# Maturing a Minibinder Against an OsmC-like Protein, One Round at a Time

## The surface to be covered

The binder covers a patch of its target that has three parts: the exposed edge of a β-sheet, a pair of helices flanking it, and a glycine-rich loop to one side. The strand edge offers free backbone groups, so a binder strand can pair with it. The helices add oily side chains and a few charges, and the loop offers mostly backbone and small residues.

The target is an OsmC-like protein from Pseudomonadota, and the binder is a 69-residue minibinder. Structures and outcomes here are all computed, not measured: each effect on binding is a call drawn from how a structure prediction model scored the interface.

Target sequence: MIMPGPETIRPALCERDARIRDNQNRVIANMVAVPEPARSTIVTTGRVGEGLACTVTQGRFETRMDLGPGMGGDASAPSPGFYARAAIAGCVAIAVKMTAARSGLSFREVNVEVATDFDDSALFGLGNASAAPTETRLTIRIDSDEPRAEIDRLVARTLEMDPWFLALRDPQVVVVTVA

Starting binder sequence: SVYYDIVLKEEKDEDGNEVRTVRTRKFDDESEGLEEFLKELERRNEEGKKRREELAKLIGEDDPDNIFP

In the starting model, the binder's first strand (V2 to E10) pairs with the target strand running from T134 to I142. Its first helix passes near the target's E113 and R137, and its C-terminal tail, from E61 onward, lies along the target loop from L67 to S79. Each round introduces substitutions into the parent, the best design so far, and a variant predicted to bind better becomes the new parent.

## First strand, first helix and tail

Round 1 combines I6A, K9R and E61K. On the binder's first strand, I6 rests against the target's F165 and K9 lies along E135. In the tail, E61 touches the target's G68 and bonds to the backbone of G70. The I6A, K9R, E61K variant shows much poorer predicted binding, so the parent stays. A6 keeps its backbone pairing with the target's L138 but no longer reaches F165. R9 gains a salt bridge with E135, while K61 loses its target contacts. The likeliest reason is that alanine is too small to cover F165, though the three changes are not separated.

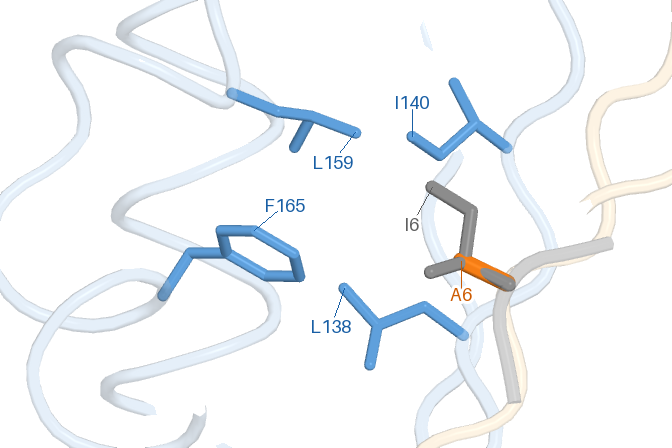
Close-up of I6A, with the old side chain in gray, the new one in orange and the target's L138, I140, L159 and F165 in blue. Only one of the repeated predictions is pictured each time, with dashes for its possible hydrogen bonds; the text follows the consensus of the predictions, so the two can differ.

Round 2 combines Y3F, R44V and E61D. The binder's Y3 lies on the target's R141. R44, on the first helix, forms salt bridges with the target's D117 and E135 while sitting close to the like-charged R137. E61 is as before. By the model's reckoning, the Y3F, R44V, E61D variant is about as good a binder as the parent, which is kept. F3 still covers R141, D61 still bonds to the backbone of G70, and V44 has little contact left. Perhaps the result holds because position 3 keeps its aromatic ring and position 61 its acid.

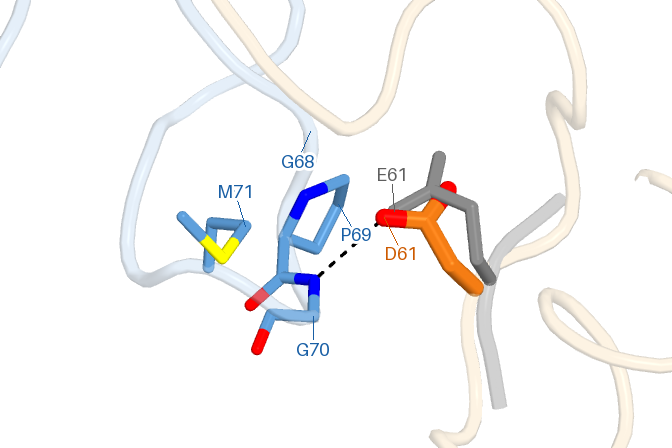
Close-up of E61D, with the target's G68, P69, G70 and M71.

Round 3 combines Y4R, D5N, R44Y and N66R. The binder's Y4 sits among the target's I140, I151, D152 and V155, and its side chain hydrogen-bonds to D152. D5 has only slight contact with L138 and T139, and R44 is as before. N66, in the tail, bonds through its side chain to the backbones of the target's A77 and S79. As a result of Y4R, D5N, R44Y and N66R, predicted affinity toward the target is lost, and the parent stays. R4 keeps only V155 and the backbone pairing with I140. N5 bonds to T139, Y44 to D117, and R66 spreads over L67, G68 and A75. A charged side chain probably suits the oily surroundings of position 4 less well than tyrosine's ring.

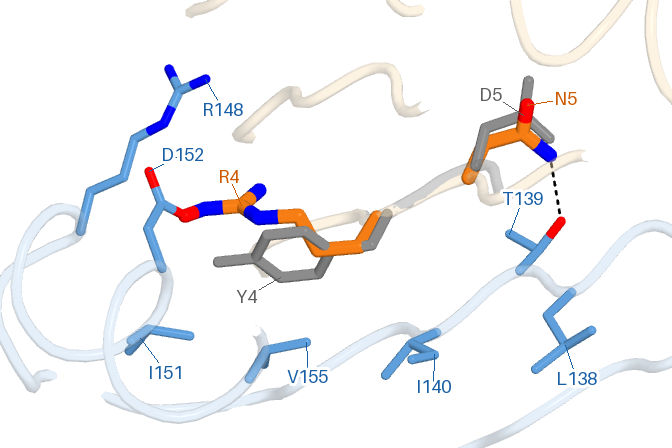
Close-up of Y4R and D5N, with the target's L138, T139, I140, R148, I151, D152 and V155.

Round 4 combines Y3L, R20G, F27G and R44N. Y3 and R44 make the contacts already described. On the binder's second strand, R20 bonds to the backbone of the target's L168 and lies on R169, while F27 only grazes R148. The binder bearing Y3L, R20G, F27G and R44N is predicted to engage the target far less tightly than the parent does, and it is dropped. The model finds no reliable placement for this variant, so there are no new contacts to read and no way to say which substitution matters most.

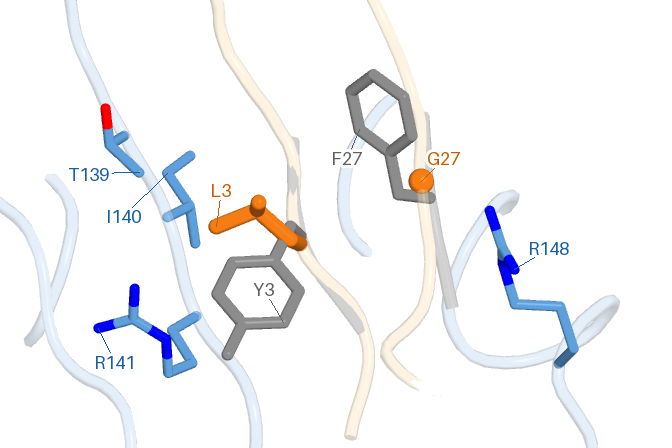
Close-up of Y3L and F27G, with the target's T139, I140, R141 and R148.

## The end of the tail

Round 5 tests P69F alone. P69 is the binder's last residue, and it touches the target's L67, P80 and L123. Annotation for the binder: P69F is predicted to make it bind the target about the same, and the parent stays. F69 still rests on P80 and L123 but leaves L67, and the backbone bond between the binder's N66 and the target's G68 disappears. One oily side chain has replaced another, which may be why so little changes.

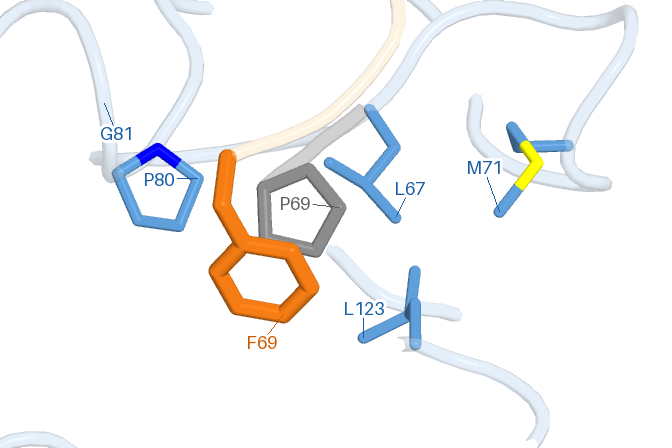
Close-up of P69F, with the target's L67, M71, P80, G81 and L123.

## The middle of the first strand

Round 6 combines Y3E, L8M, D28G and R44Y. The binder's L8 pairs through its backbone with the target's T136, and its side chain sits among T136, F165, L168 and R169. D28, in a loop, forms a salt bridge with the target's R148. Y3 and R44 are as before. It seems that Y3E, L8M, D28G and R44Y, when placed in the parent, are strongly unfavorable to predicted binding, so the parent is retained. Again the model settles on no dependable arrangement, and the contacts cannot explain the loss or divide it among the four.

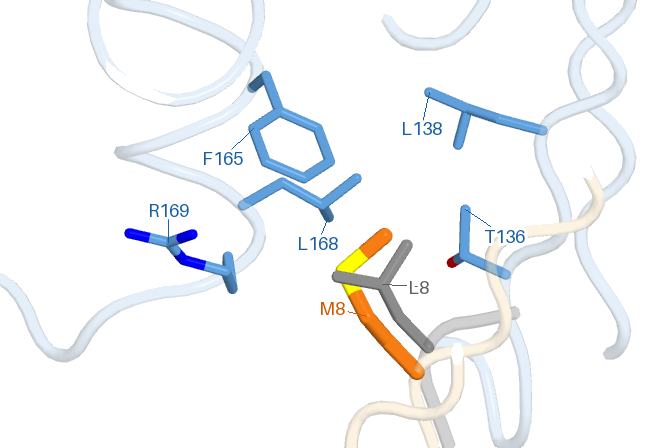
Close-up of L8M, with the target's T136, L138, F165, L168 and R169.

Round 7 combines Y4F, L8D, R44W and I67Q. Y4, L8 and R44 hold the positions already described, and I67, in the binder's tail, has faint contact with the target's L67, G68 and M71. The Y4F, L8D, R44W, I67Q variant shows poorer predicted binding, and the parent stays. F4 keeps its packing but loses the hydrogen bonds to D152. D8 keeps only its backbone pairing with T136, W44 lies on R137, and Q67 just grazes S79. A likely reason is that an acid at position 8 cannot replace leucine's oily contact with F165 and L168.

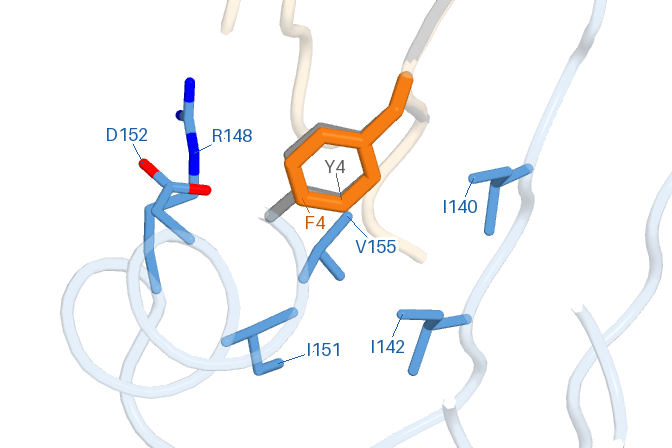
Close-up of Y4F, with the target's I140, I142, R148, I151, D152 and V155.

## Helix face and tail together

Round 8 combines L41R, F68R and P69D. The binder's L41, on the first helix, lightly meets the target's E113 and T139. F68, in the tail, lies on M71, D120 and L123, and P69 is as before. By the model's reckoning, the L41R, F68R, P69D variant is about as good a binder as the parent, which remains in place. R41 forms a salt bridge with E113 and D69 forms one with R85, while R68 rests on L67 and L123. The new charge pairs may make up for the lost aromatic contact.

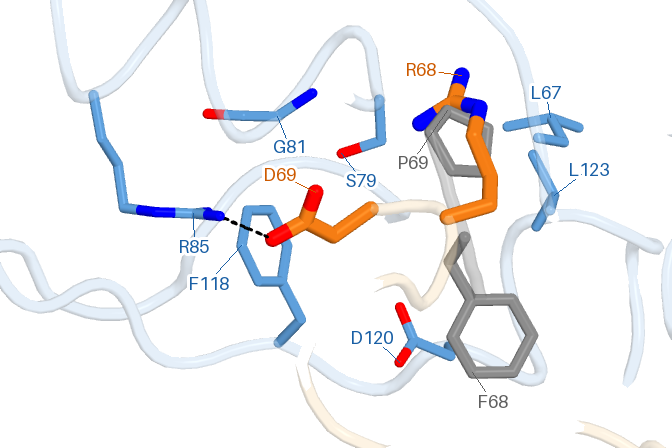
Close-up of F68R and P69D, with the target's L67, S79, G81, R85, F118, D120 and L123.

Round 9 combines S1N, E61D and F68L. S1, at the start of the binder, touches the target's R141, and E61 and F68 are as described. As a result of S1N, E61D and F68L, predicted affinity toward the target is neither clearly gained nor lost, and the parent is unchanged. N1 still touches R141, D61 still bonds to the backbone of G70, and L68 keeps M71 and D120 but gives up L123. Leucine is smaller than phenylalanine but still oily, which may be enough here.

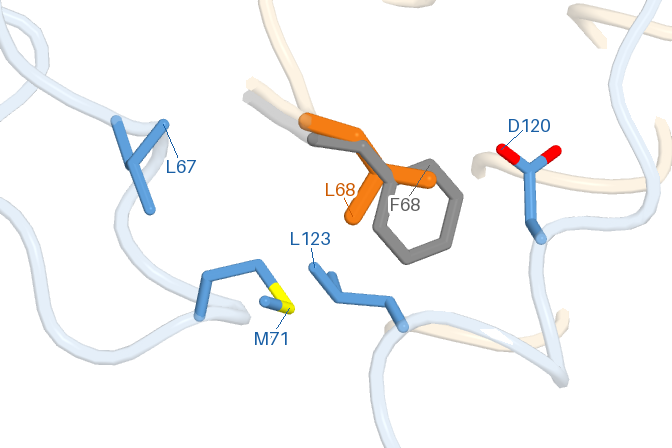
Close-up of F68L, with the target's L67, M71, D120 and L123.

Round 10 combines V7E, L8I, N66H and F68Y. The binder's V7 lies along the target's E135 and R137, and the other three are as before. The binder bearing V7E, L8I, N66H and F68Y is predicted to engage the target about as tightly as the parent does, so the parent is kept. E7 now sits near the like-charged E135. I8 retains F165, L168 and R169, H66 touches G68 and A75, and Y68 reaches L67, P80 and L123. Since isoleucine is as oily as leucine, position 8 plausibly loses little.

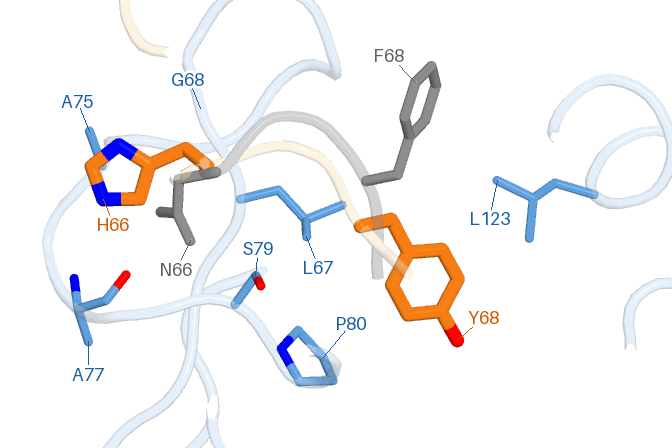
Close-up of N66H and F68Y, with the target's L67, G68, A75, A77, S79, P80 and L123.

## The second strand

Round 11 tests R20W alone. R20 bonds to the backbone of the target's L168 and lies on R169. Annotation for the binder: R20W is predicted to make it bind the target no differently to any clear degree, and the parent stays. W20 still covers R169 but loses the bond to L168. The large ring's contact with R169 may compensate for that bond.

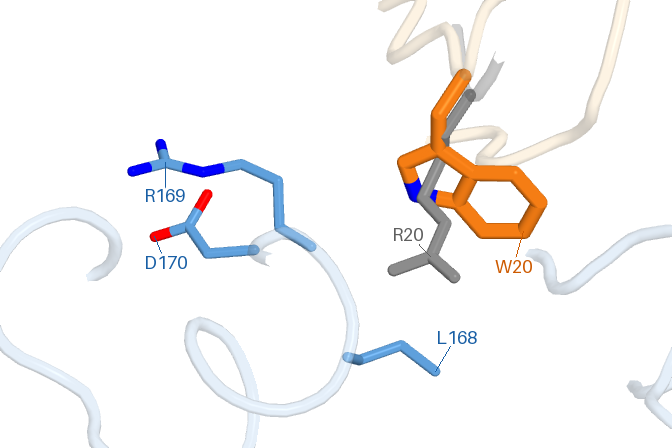
Close-up of R20W, with the target's L168, R169 and D170.

Round 12 tests K26R alone. K26, farther along the same binder strand, comes only marginally near the target's R148 and D152. It seems that K26R, when placed in the parent, is largely inconsequential for predicted binding, and the parent carries on. R26 forms a salt bridge with D152, while the binder's D28 loses its own with R148 and the neighboring D29 picks one up. The positive charge at position 26 is unchanged, which fits the flat result.

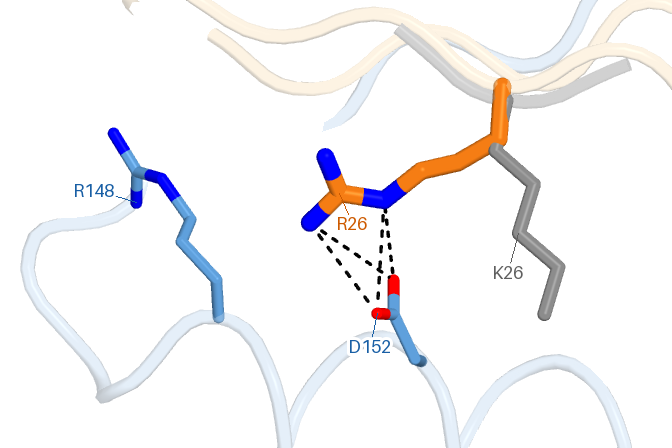
Close-up of K26R, with the target's R148 and D152.

## The tail over the glycine-rich loop

Round 13 tests N66L alone. N66 pairs through its backbone with the target's G68, bonds through its side chain to the backbones of A77 and S79, and touches P78 and S79. The N66L variant shows better predicted binding and becomes the new parent. L66 gives up those side-chain bonds and lies on G68 and A75 instead. As this is a single substitution, the predicted gain belongs to it. A plausible reason is that an oily side chain gains more from being covered here than a polar one does.

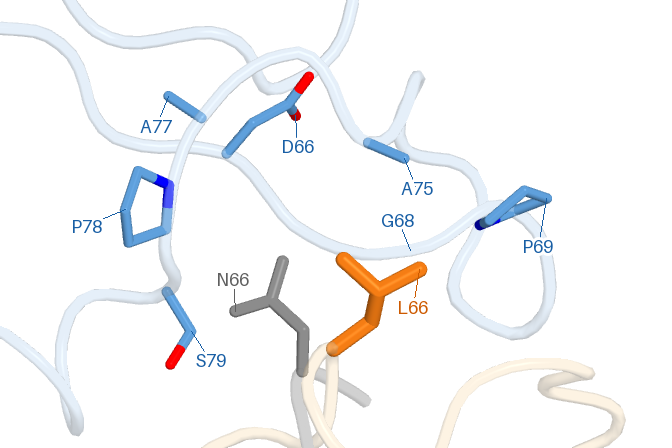
Close-up of N66L, with the target's D66, G68, P69, A75, A77, P78 and S79.

Round 14 combines R20P, N45R and I67F. In the current parent, R20 rests on the target's R169, N45 on the first helix only brushes E113, and I67 makes a backbone bond to S79. By the model's reckoning, the R20P, N45R, I67F variant is a stronger binder than the parent, and it takes over that role. P20 nearly leaves R169, R45 forms a salt bridge with E113, and F67 covers M71, D120 and L123 while keeping its bond to S79. The broad aromatic ring at 67 is a likely contributor, but the round does not separate it from R45.

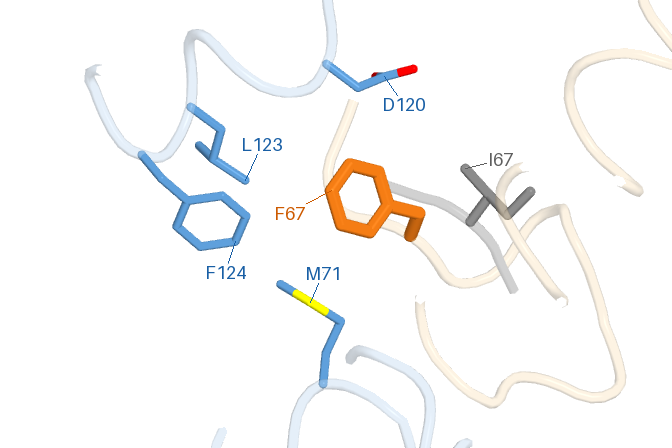
Close-up of I67F, with the target's M71, D120, L123 and F124.

Round 15 combines Y3W, V7I, E61D and P69S. In this parent, Y3 lies on the target's R141, V7 along E135 and R137, and P69 on F118. E61 touches G68 and G70 and bonds to the backbone of G70. As a result of Y3W, V7I, E61D and P69S, predicted affinity toward the target is gained, and all four are carried forward. W3 covers T139 as well as R141, and I7 keeps its neighbors. D61 keeps the bond to G70, and S69 adds bonds to R85 and D120. Tryptophan's larger ring may account for part of the gain, though the shares are unknown.

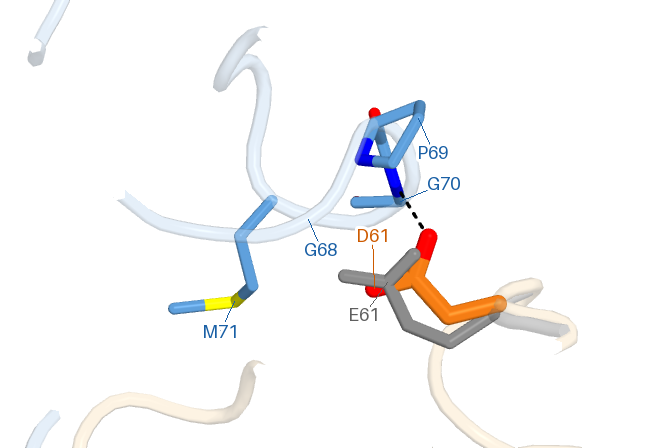
Close-up of E61D, with the target's G68, P69, G70 and M71.

Round 16 combines L55A, D61M, L66V and F67M. L55, near the end of the binder's first helix, rests on the target's D120, while D61, L66 and F67 make the contacts just described. The binder bearing L55A, D61M, L66V and F67M is predicted to engage the target less tightly than the parent does, and it is set aside. A55 loses its contact, M61 shifts to D120, and V66 keeps G68 and A75. M67 retains only the backbone bond to S79. Losing the aromatic ring at 67 probably contributes, without being singled out.

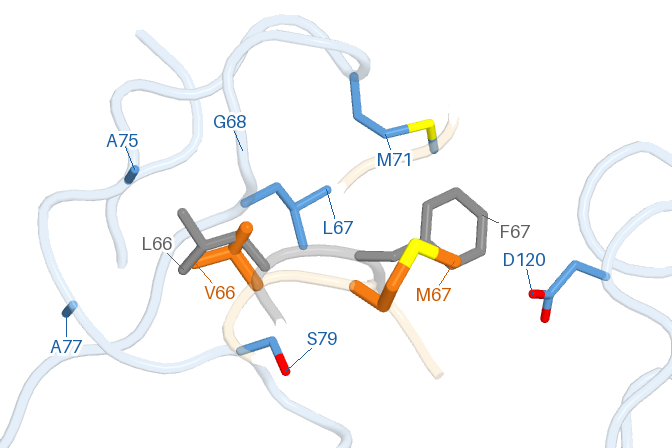
Close-up of L66V and F67M, with the target's L67, G68, M71, A75, A77, S79 and D120.

## The start of the first strand

Round 17 combines V2K, F37H and F68V. The binder's V2 pairs through its backbone with the target's I142 and lies on R148. F37, on the first helix, scarcely meets T139, and F68 covers L67, P80 and L123. Annotation for the binder: V2K, F37H and F68V are predicted to make it bind the target far worse, and the parent stands. K2 keeps the pairing and touches R148 and I151, H37 makes no lasting contact, and V68 loses P80. Placing a positive charge beside R148 is a likely part of the problem.

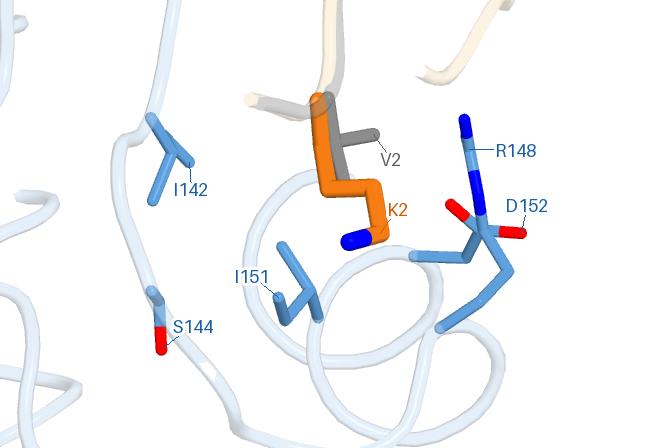
Close-up of V2K, with the target's I142, S144, R148, I151 and D152.

Round 18 combines V2Y, Y4I, L55Y and I59T. V2, Y4 and L55 are as described, and I59, at the end of the binder's first helix, makes slight contact with the target's G70 and M71. It seems that V2Y, Y4I, L55Y and I59T, when placed in the parent, are unfavorable to predicted binding, and the parent is kept. Y2 reaches R148, I151 and D152, Y55 stays on D120, and T59 touches M71. I4, however, keeps only V155 and the backbone pairing. Isoleucine cannot form tyrosine's side-chain hydrogen bonds to D152, which probably matters.

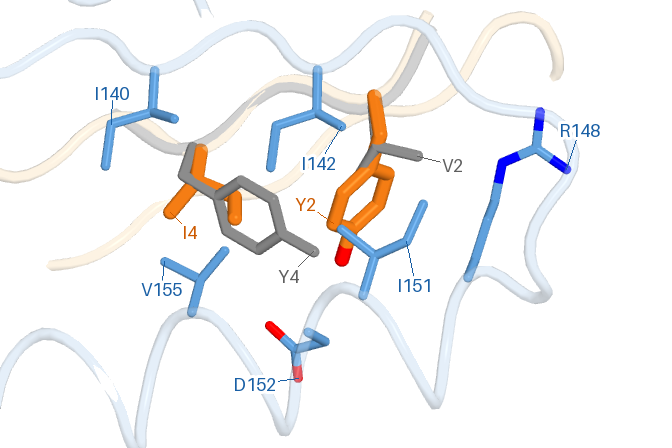
Close-up of Y4I and V2Y, with the target's I140, I142, R148, I151, D152 and V155.

## The design that results

The best design is the one from round 15. It carries N66L, R20P, N45R, I67F, Y3W, V7I, E61D and P69S, and it is predicted to bind far better than the starting design.

Final binder sequence: SVWYDIILKEEKDEDGNEVPTVRTRKFDDESEGLEEFLKELERRREEGKKRREELAKLIGDDDPDLFFS

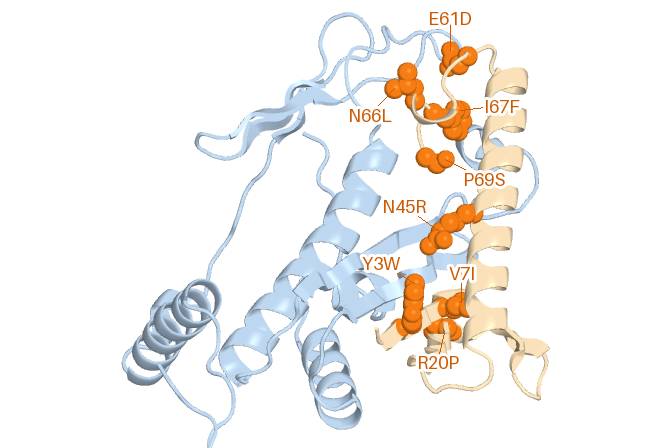
The whole final complex, with the target in pale blue, the binder in pale orange and the side chains that differ from the start as orange spheres.

## What this target wants from a binder

The predictions favor a binder strand paired with the target's edge strand and carrying well-chosen side chains. Position 4 favors tyrosine, which combines a ring for I140, I151 and V155 with hydrogen bonds to D152. Arginine, phenylalanine and isoleucine all appear there in weaker variants, though always with other changes. Position 8 favors a branched oily residue, leucine or isoleucine, against F165 and L168, and aspartate looks like a poor choice. Position 6 probably needs more bulk than alanine. Position 3 favors an aromatic ring over R141, with tryptophan in the best design. At position 2, valine is the safe choice, and a positive charge near R148 is best avoided.

In the tail, leucine at 66 has the clearest support, because it was tested alone. Phenylalanine at 67 suits the patch formed by M71, D120 and L123, and an acid at 61 suits the backbone of G70. Positions 68 and 69 tolerate several kinds of side chain. So does position 20, where tryptophan alone changes little and proline appears in the best design. On the helix, arginine at 45 can pair with E113, although its own share of the gain is unknown.

The predictions advise against shrinking or charging the side chains that meet the oily helix surface, and against trading tyrosine 4 for a residue that fills only part of its role. Most of these lessons come from substitutions made together, so testing them one at a time would be the natural next step.